Interviewer: The target is an ARID DNA-binding domain-containing protein from Mucorales, possibly just one domain of it.

Its sequence: MSKAIDPIERTTEYAQFIDDLHSFHARKGTTLQAEPILGGQKLDLLKIYKAVMEAGGFDQVTKKRSWKHIGDAFDFPKTCTNSAYILKGVYIRNLVCNKNIDKHAKLIHRFVI

The starting minibinder: SLRRYVRALRREVRRGGLSRRQRRAARDFIRSFENGDFQQYQPNDSPEEILRGYLELDHDFSDDEIDDFLRLVRRAQ

Computed backbone of the complex, before any changes:
């Protein structure tokens, strides 16, 4: 049985992005989930971040209910019917650590950007 | 717990009282749970909030459709 597909391009940009996320999570006392799996593939957190930013940012994607469209970048199999919910959750857990939208969400968003 | 909600959904699918749209969403949710998709992250959301978000985001249920679905699940517990 094959393991999950690993489509992640681990460039210098990716490595720096992951290192920054590790440092942020260490400061917050949380643990980064660097390589979550969905639809039989490892999810590229940098690719998720870029897709969300291209779509206008987390708040716009959520407001416009466009999380399913974010999933279009990943070529998930048709049997993967939970990509919108899971991608939003992966983003919140790893790229925005706190659901408190006031001060902490703004600071975390700027730091991760 | 999310496992309790999935057990209730399996029961409702077997009974055949769900609409075609509701049954598809229930079967897809059960499959997602069985695949372990929800366990790889730790949301603060309750099982009901998880199901609500899933129905809205992946199945395009309206608020009324979500409320109807959740009432069926609550009764099955």
């Amino acid at each position: 049985m094959s393991k999950a597909i690993d489509p992640i391009e681990r460039t210098t940009e990716y490595a720096q992005f992951i290192d920054d996320l590790h440092s942020f999570h260490a400061r917050k006392g949380t643990t980064l989930q660097a390589e979550p799996i969905l639809g039989g593939q490892k999810l590229d957190l940098l690719k998720i971040y870029k897709a969300v930013m291209e779509a206008g940012g987390f708040d716009q994607v959520t407001k416009k209910r466009s999380w399913k469209h974010i999933g279009d970048a990943f070529d998930f199999p048709k049997t993967c019917t939970n990509s919108a919910y899971i991608l939003k959750g992966v983003y919140i857990r790893n790229l925005v650590c706190n659901k408190n939208i006031d001060k902490h969400a703004k600071l975390i968003h700027r730091f991760v950007i | 717990s999310l496992r309790r909600y999935v057990r209730a959904l399996r029961r409702e699918v077997r009974r055949g009282g769900l609409s075609r749209r509701q049954r598809r969403a229930a079967r897809d949710f059960i499959r997602s749970f069985e695949n372990g998709d929800f366990q790889q992250y730790q949301p603060n959301d309750s099982p009901e909030e998880i199901l609500r978000g899933y129905l809205e985001l992946d199945h395009d249920f309206s608020d009324d459709e979500i409320d109807d679905f959740l009432r069926l699940v609550r009764r099955a517990q």

Where is the site?

Designer: It spans the target's Lys78 to Asn82 loop and the following helix, around Tyr85, flanked by Gln33 to Gly39 and by Arg65. The structures and outcomes we discuss are all computed, not measured.

Interviewer: Call the best binder so far the reference. Is its F38L, Y54F, L57F mutant expected to keep, gain or lose binding?

Designer: It is likely to lose a great deal. Binder Leu38 drops target Ile86, Phe54 drops Tyr85, and Phe57 leaves Ala84 and Tyr85 for Thr62, Arg65 and Trp67. Thinner packing around Tyr85 may be responsible.

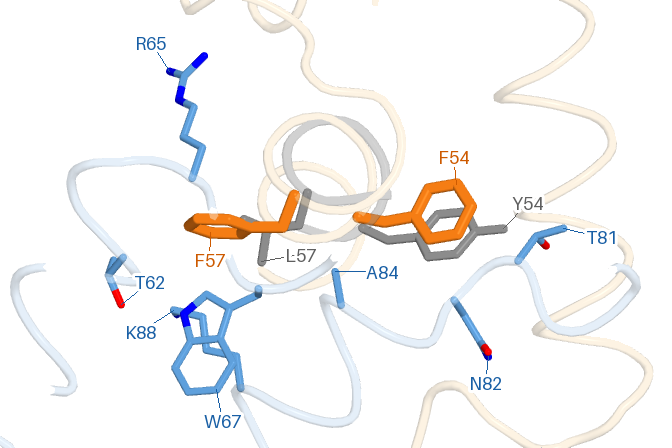
L57F and Y54F near target Arg65, Trp67 and Asn82, with old side chains gray, new ones orange and target residues blue. The close-ups each come from a single predicted structure, whose polar contacts are dashed; the text follows the consensus of the predictions, so the two can differ.

Interviewer: Briefly: R31Y and predicted binding?

Designer: Improves it, making this the reference. The binder's arginine hydrogen-bonds to target Thr81 and the Thr79 backbone, whereas tyrosine packs against Thr79. Nonpolar contact may be worth more here than exposed hydrogen bonds.

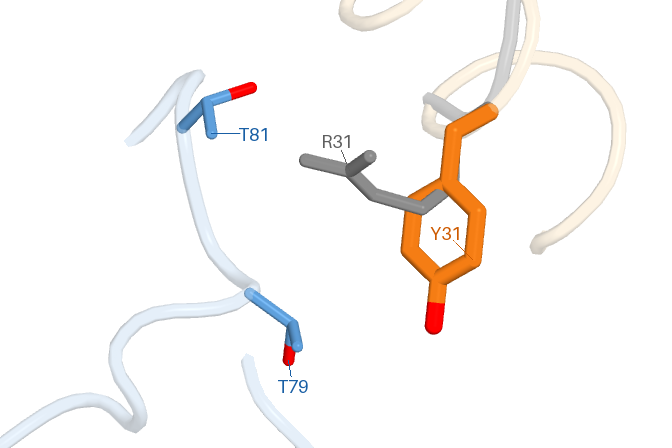
R31Y beside target Thr79 and Thr81.

Interviewer: Compare Y41V, I50T with the reference: which is predicted to bind more tightly?

Designer: The reference. In the binder's loop, Val41 keeps target Ile86 but trades Val90 for Tyr85 and Gly89, while Thr50 still meets Tyr85. These contacts don't clearly explain the loss.

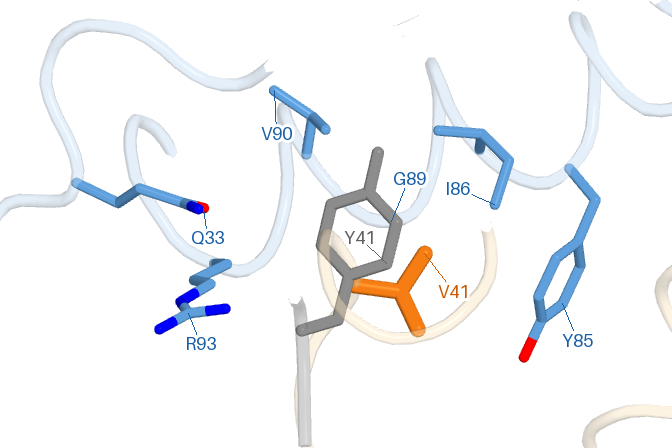
Y41V near target Tyr85, Ile86, Gly89 and Val90.

Interviewer: Assume I50V, L57F and D58L are introduced. Is binding predicted to drop?

Designer: Yes, steeply, and no reliable placement emerges. In the reference, binder Asp58 pairs with target Lys68 and hydrogen-bonds to the backbone of Ser83, Ala84 and Tyr85, apparently capping the start of that helix. Leucine cannot do this, though the other mutations may contribute.

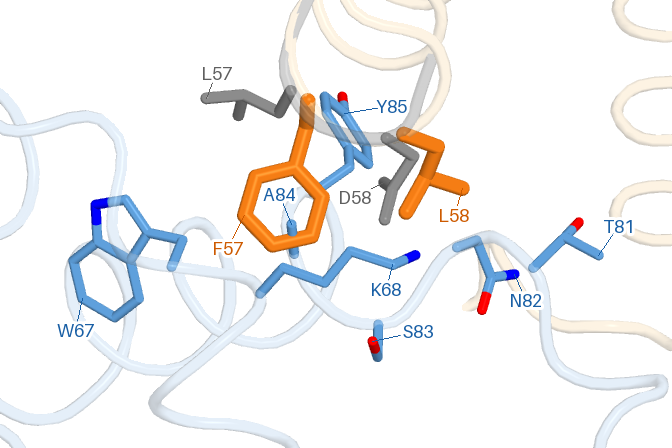
D58L and L57F laid onto the reference's pose, near target Lys68 and Ser83 to Tyr85.

Interviewer: What change in binding should we expect from D28N, Y41K, I50R?

Designer: A large predicted loss. Binder Asn28 and Arg50 still meet target Thr81 and Tyr85, but Lys41 abandons Ile86 and Val90 and only grazes Arg93. Binder Ser32 and Asp37 also lose hydrogen bonds to target Asn82, which may add to the cost.

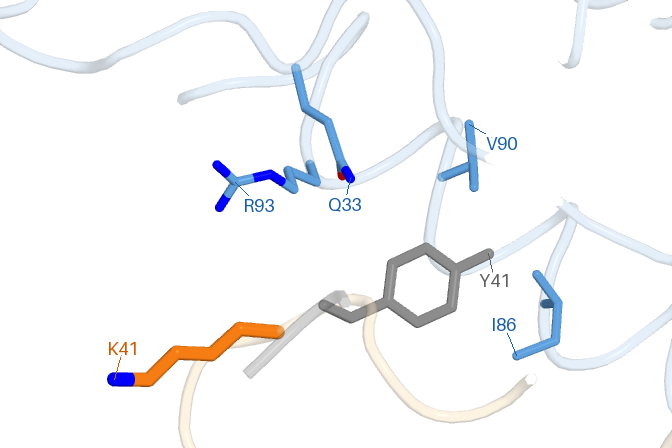
Y41K near target Ile86, Val90 and Arg93.

Interviewer: D28N with L57Q: the predicted effect?

Designer: It impairs binding. Binder Asn28 keeps target Thr81, but Gln57 holds only Ala84, where leucine also reaches Tyr85. New binder contacts with target Arg65 don't compensate, suggesting that position 57 favors a hydrophobic side chain.

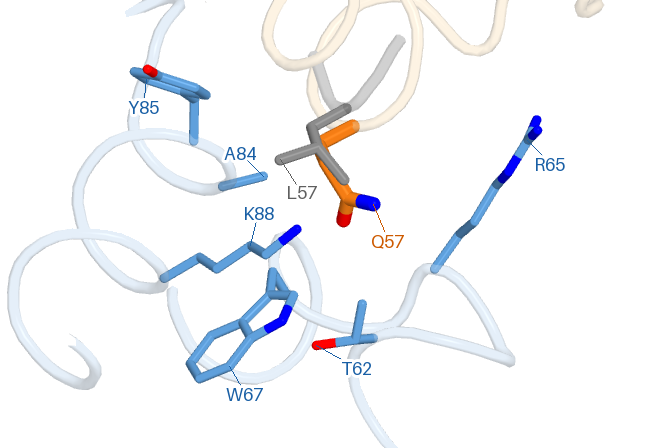
L57Q near target Ala84 and Tyr85.

Interviewer: Which is modelled as tighter, D28E, D58Y or the reference?

Designer: The reference, by far; the mutant has no dependable pose. Binder Asp28 normally rests on target Thr81, and glutamate lengthens it. Tyr58 is the likelier problem, since a bulky ring cannot reproduce aspartate's helix cap.

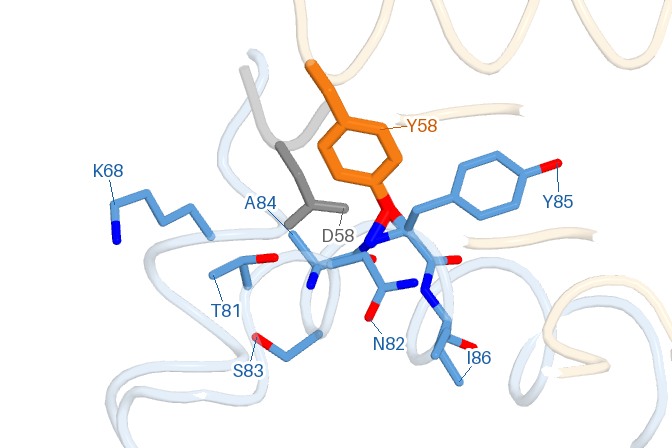
D58Y near target Lys68 and Ser83 to Tyr85.

Interviewer: Suppose we make Q40R, D45E and Y54P. Does predicted binding fall?

Designer: Yes. Binder Arg40 touches target Ile37 but loses glutamine's hydrogen bonds to it and Gln33. Glu45, like aspartate, only skims Tyr85. Pro54 loses the hydrogen bond to Thr81 and may distort the binder's third helix.

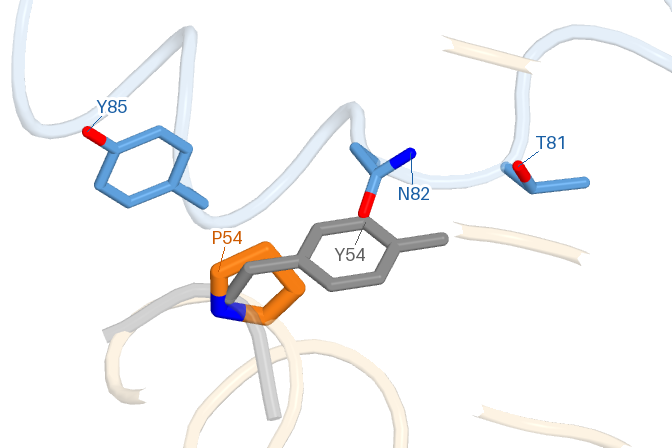
Y54P near target Thr81, Asn82 and Tyr85.

Interviewer: Should D37W, F38E keep, gain or lose binding?

Designer: It is likely to lose binding. Binder Trp37 packs against target Asn82 and Tyr85, giving up Leu38 and the hydrogen bond to Asn82. Glu38 makes no lasting contact, plausibly because a charge suits the Tyr85 and Ile86 surface less than phenylalanine does.

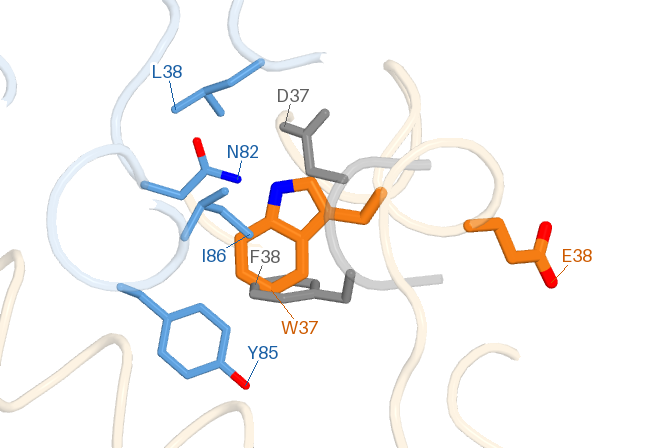
D37W and F38E near target Leu38, Asn82, Tyr85 and Ile86.

Interviewer: In short, the prediction for D28E, E56D, D58A?

Designer: Much weaker binding. Binder Glu28 retains target Thr81, and Asp56 retains the salt bridge with Arg65. Ala58, however, loses the Lys68 pairing and the helix cap, which points to that position without isolating it.

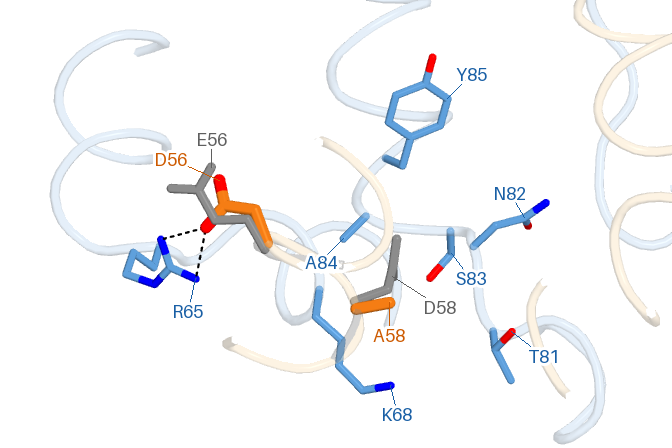
D58A and E56D near target Arg65, Lys68 and Ser83 to Tyr85.

Interviewer: Set I50K, Y54D, L57W against the reference. Which is predicted to hold tighter?

Designer: The reference, by a wide margin. Binder Lys50 hardly reaches target Tyr85, Asp54 moves its hydrogen bond from Thr81 to Asn82, and Trp57 leaves Ala84, extending toward Arg65 and Trp67. Binder Phe38 also loses target Tyr85 and Ile86, so the central packing appears disrupted.

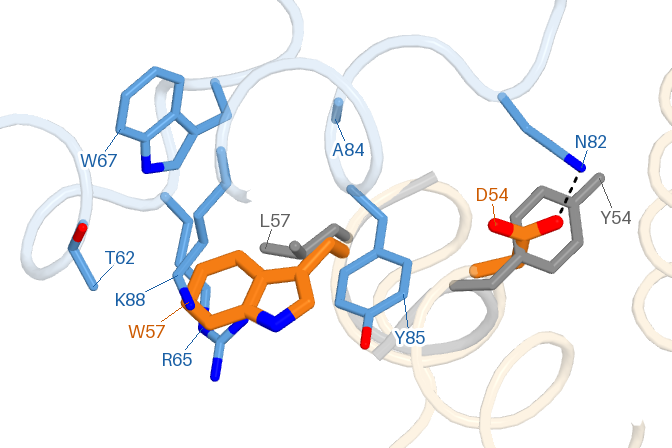
L57W and Y54D near target Arg65, Trp67, Asn82 and Tyr85.

Interviewer: With D37H and E56K, would computed binding drop?

Designer: Sharply, and the pose becomes uncertain. Binder Asp37 normally touches target Leu38 and hydrogen-bonds to Asn82, which histidine may not manage. Lys56 replaces an attraction to target Arg65 with likely repulsion.

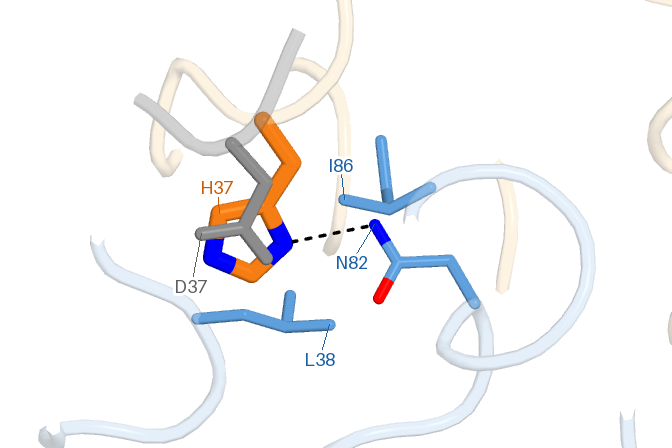
D37H near target Leu38, Asn82 and Ile86.

Interviewer: What is expected of binding with N35H, Y41R, I50V?

Designer: A likely gain, so this becomes the reference. Binder position 41 moves from target Ile86 and Val90 to Tyr85, which Val50 still touches. Position 35 has no stable contact before or after. Arginine can lie along an aromatic ring, which may help, but no mutation can be credited alone.

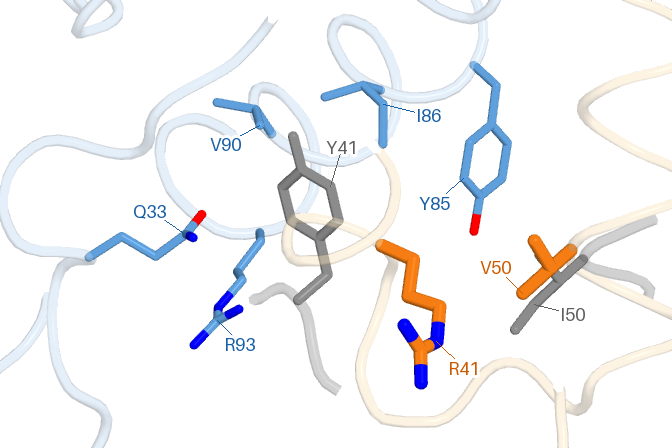
Y41R and I50V near target Tyr85, Ile86 and Val90.

Interviewer: Briefly: Y31L, D37N and predicted binding?

Designer: Improves it, and both mutations carry forward. Binder Leu31 keeps the packing on target Thr79. Asn37 retains aspartate's contacts, adding Cys80 and a hydrogen bond to the Thr79 backbone, plausibly because an amide can donate one. Binder Ser32 also gains bonds to that loop's backbone.

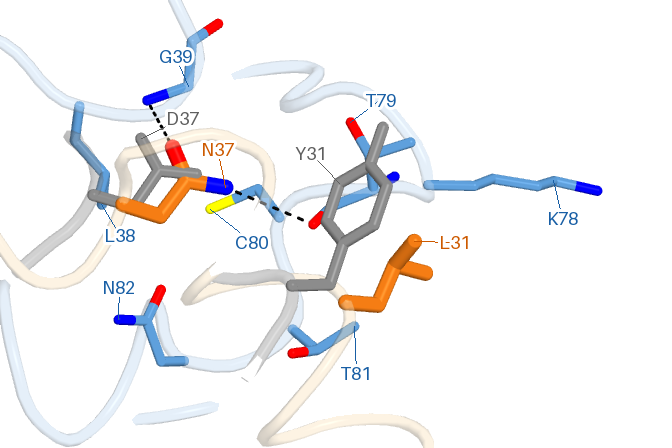
D37N and Y31L near target Leu38, Gly39 and Lys78 to Asn82.

Interviewer: Between D28L, H35Q, F38A and the reference, which do the predictions favor?

Designer: The reference, strongly. Binder Leu28 and Gln35 only brush target Thr81 and Thr79, where aspartate and histidine pack, and Ala38 loses Asn82 and Tyr85. Binder Ser32 also sheds hydrogen bonds, suggesting a looser grip on the target's loop.

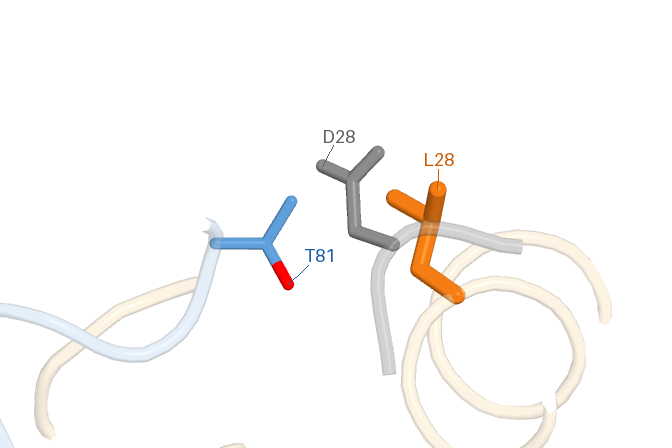
D28L beside target Thr81.

Interviewer: Assume L31M, S32A and Q42E. Is binding predicted to drop?

Designer: No, it should stay about level, so the reference stands. Binder Met31 still packs against target Thr79. Ala32 keeps touching Asn82 but loses serine's hydrogen bonds. Glu42 exchanges its Gly89 contacts for a salt bridge with Arg93, which may offset that loss.

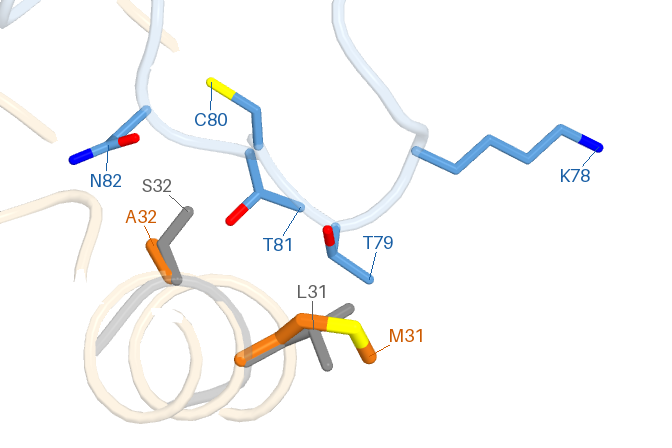
S32A and L31M along target Lys78 to Asn82.

Interviewer: Which design comes out best overall?

Designer: The one carrying R31L, N35H, D37N, Y41R and I50V. It has a confidently modelled interface and is predicted to bind far better than the start.

Its sequence: SLRRYVRALRREVRRGGLSRRQRRAARDFILSFEHGNFQQRQPNDSPEEVLRGYLELDHDFSDDEIDDFLRLVRRAQ

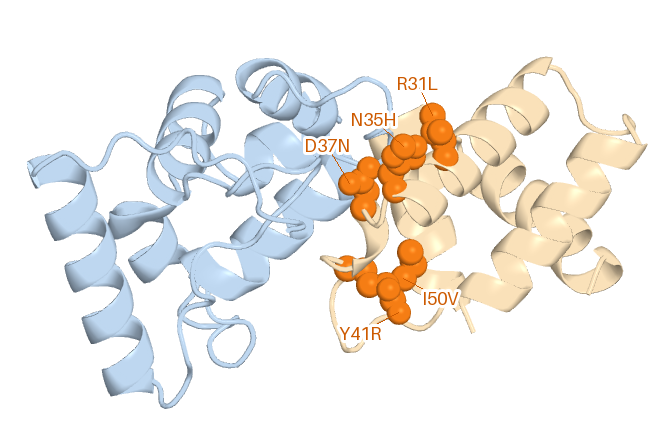
The final complex, with target pale blue, binder pale orange and side chains differing from the start as orange spheres.

Interviewer: What does this target want from a binder?

Designer: The predictions favor binder Asp58 capping the target helix at Ser83 to Tyr85. Around target Tyr85 and Asn82, they favor binder Phe38, Arg41, Val50, Tyr54 and Leu57. Along the target's Thr79 to Asn82 loop, they favor a hydrophobic side chain at binder position 31, with Asp28, His35 and Asn37; Ser32 adds hydrogen bonds but seems replaceable. At the edges, binder Gln40 hydrogen-bonds to target Gln33 and Ile37, and an acidic residue complements target Arg65.

They argue against replacing binder Asp58 or Phe38, placing aromatic or polar residues at 57, or putting positive charge at 50 or 56. Those warnings come from combined mutations, so each individual cost remains an inference.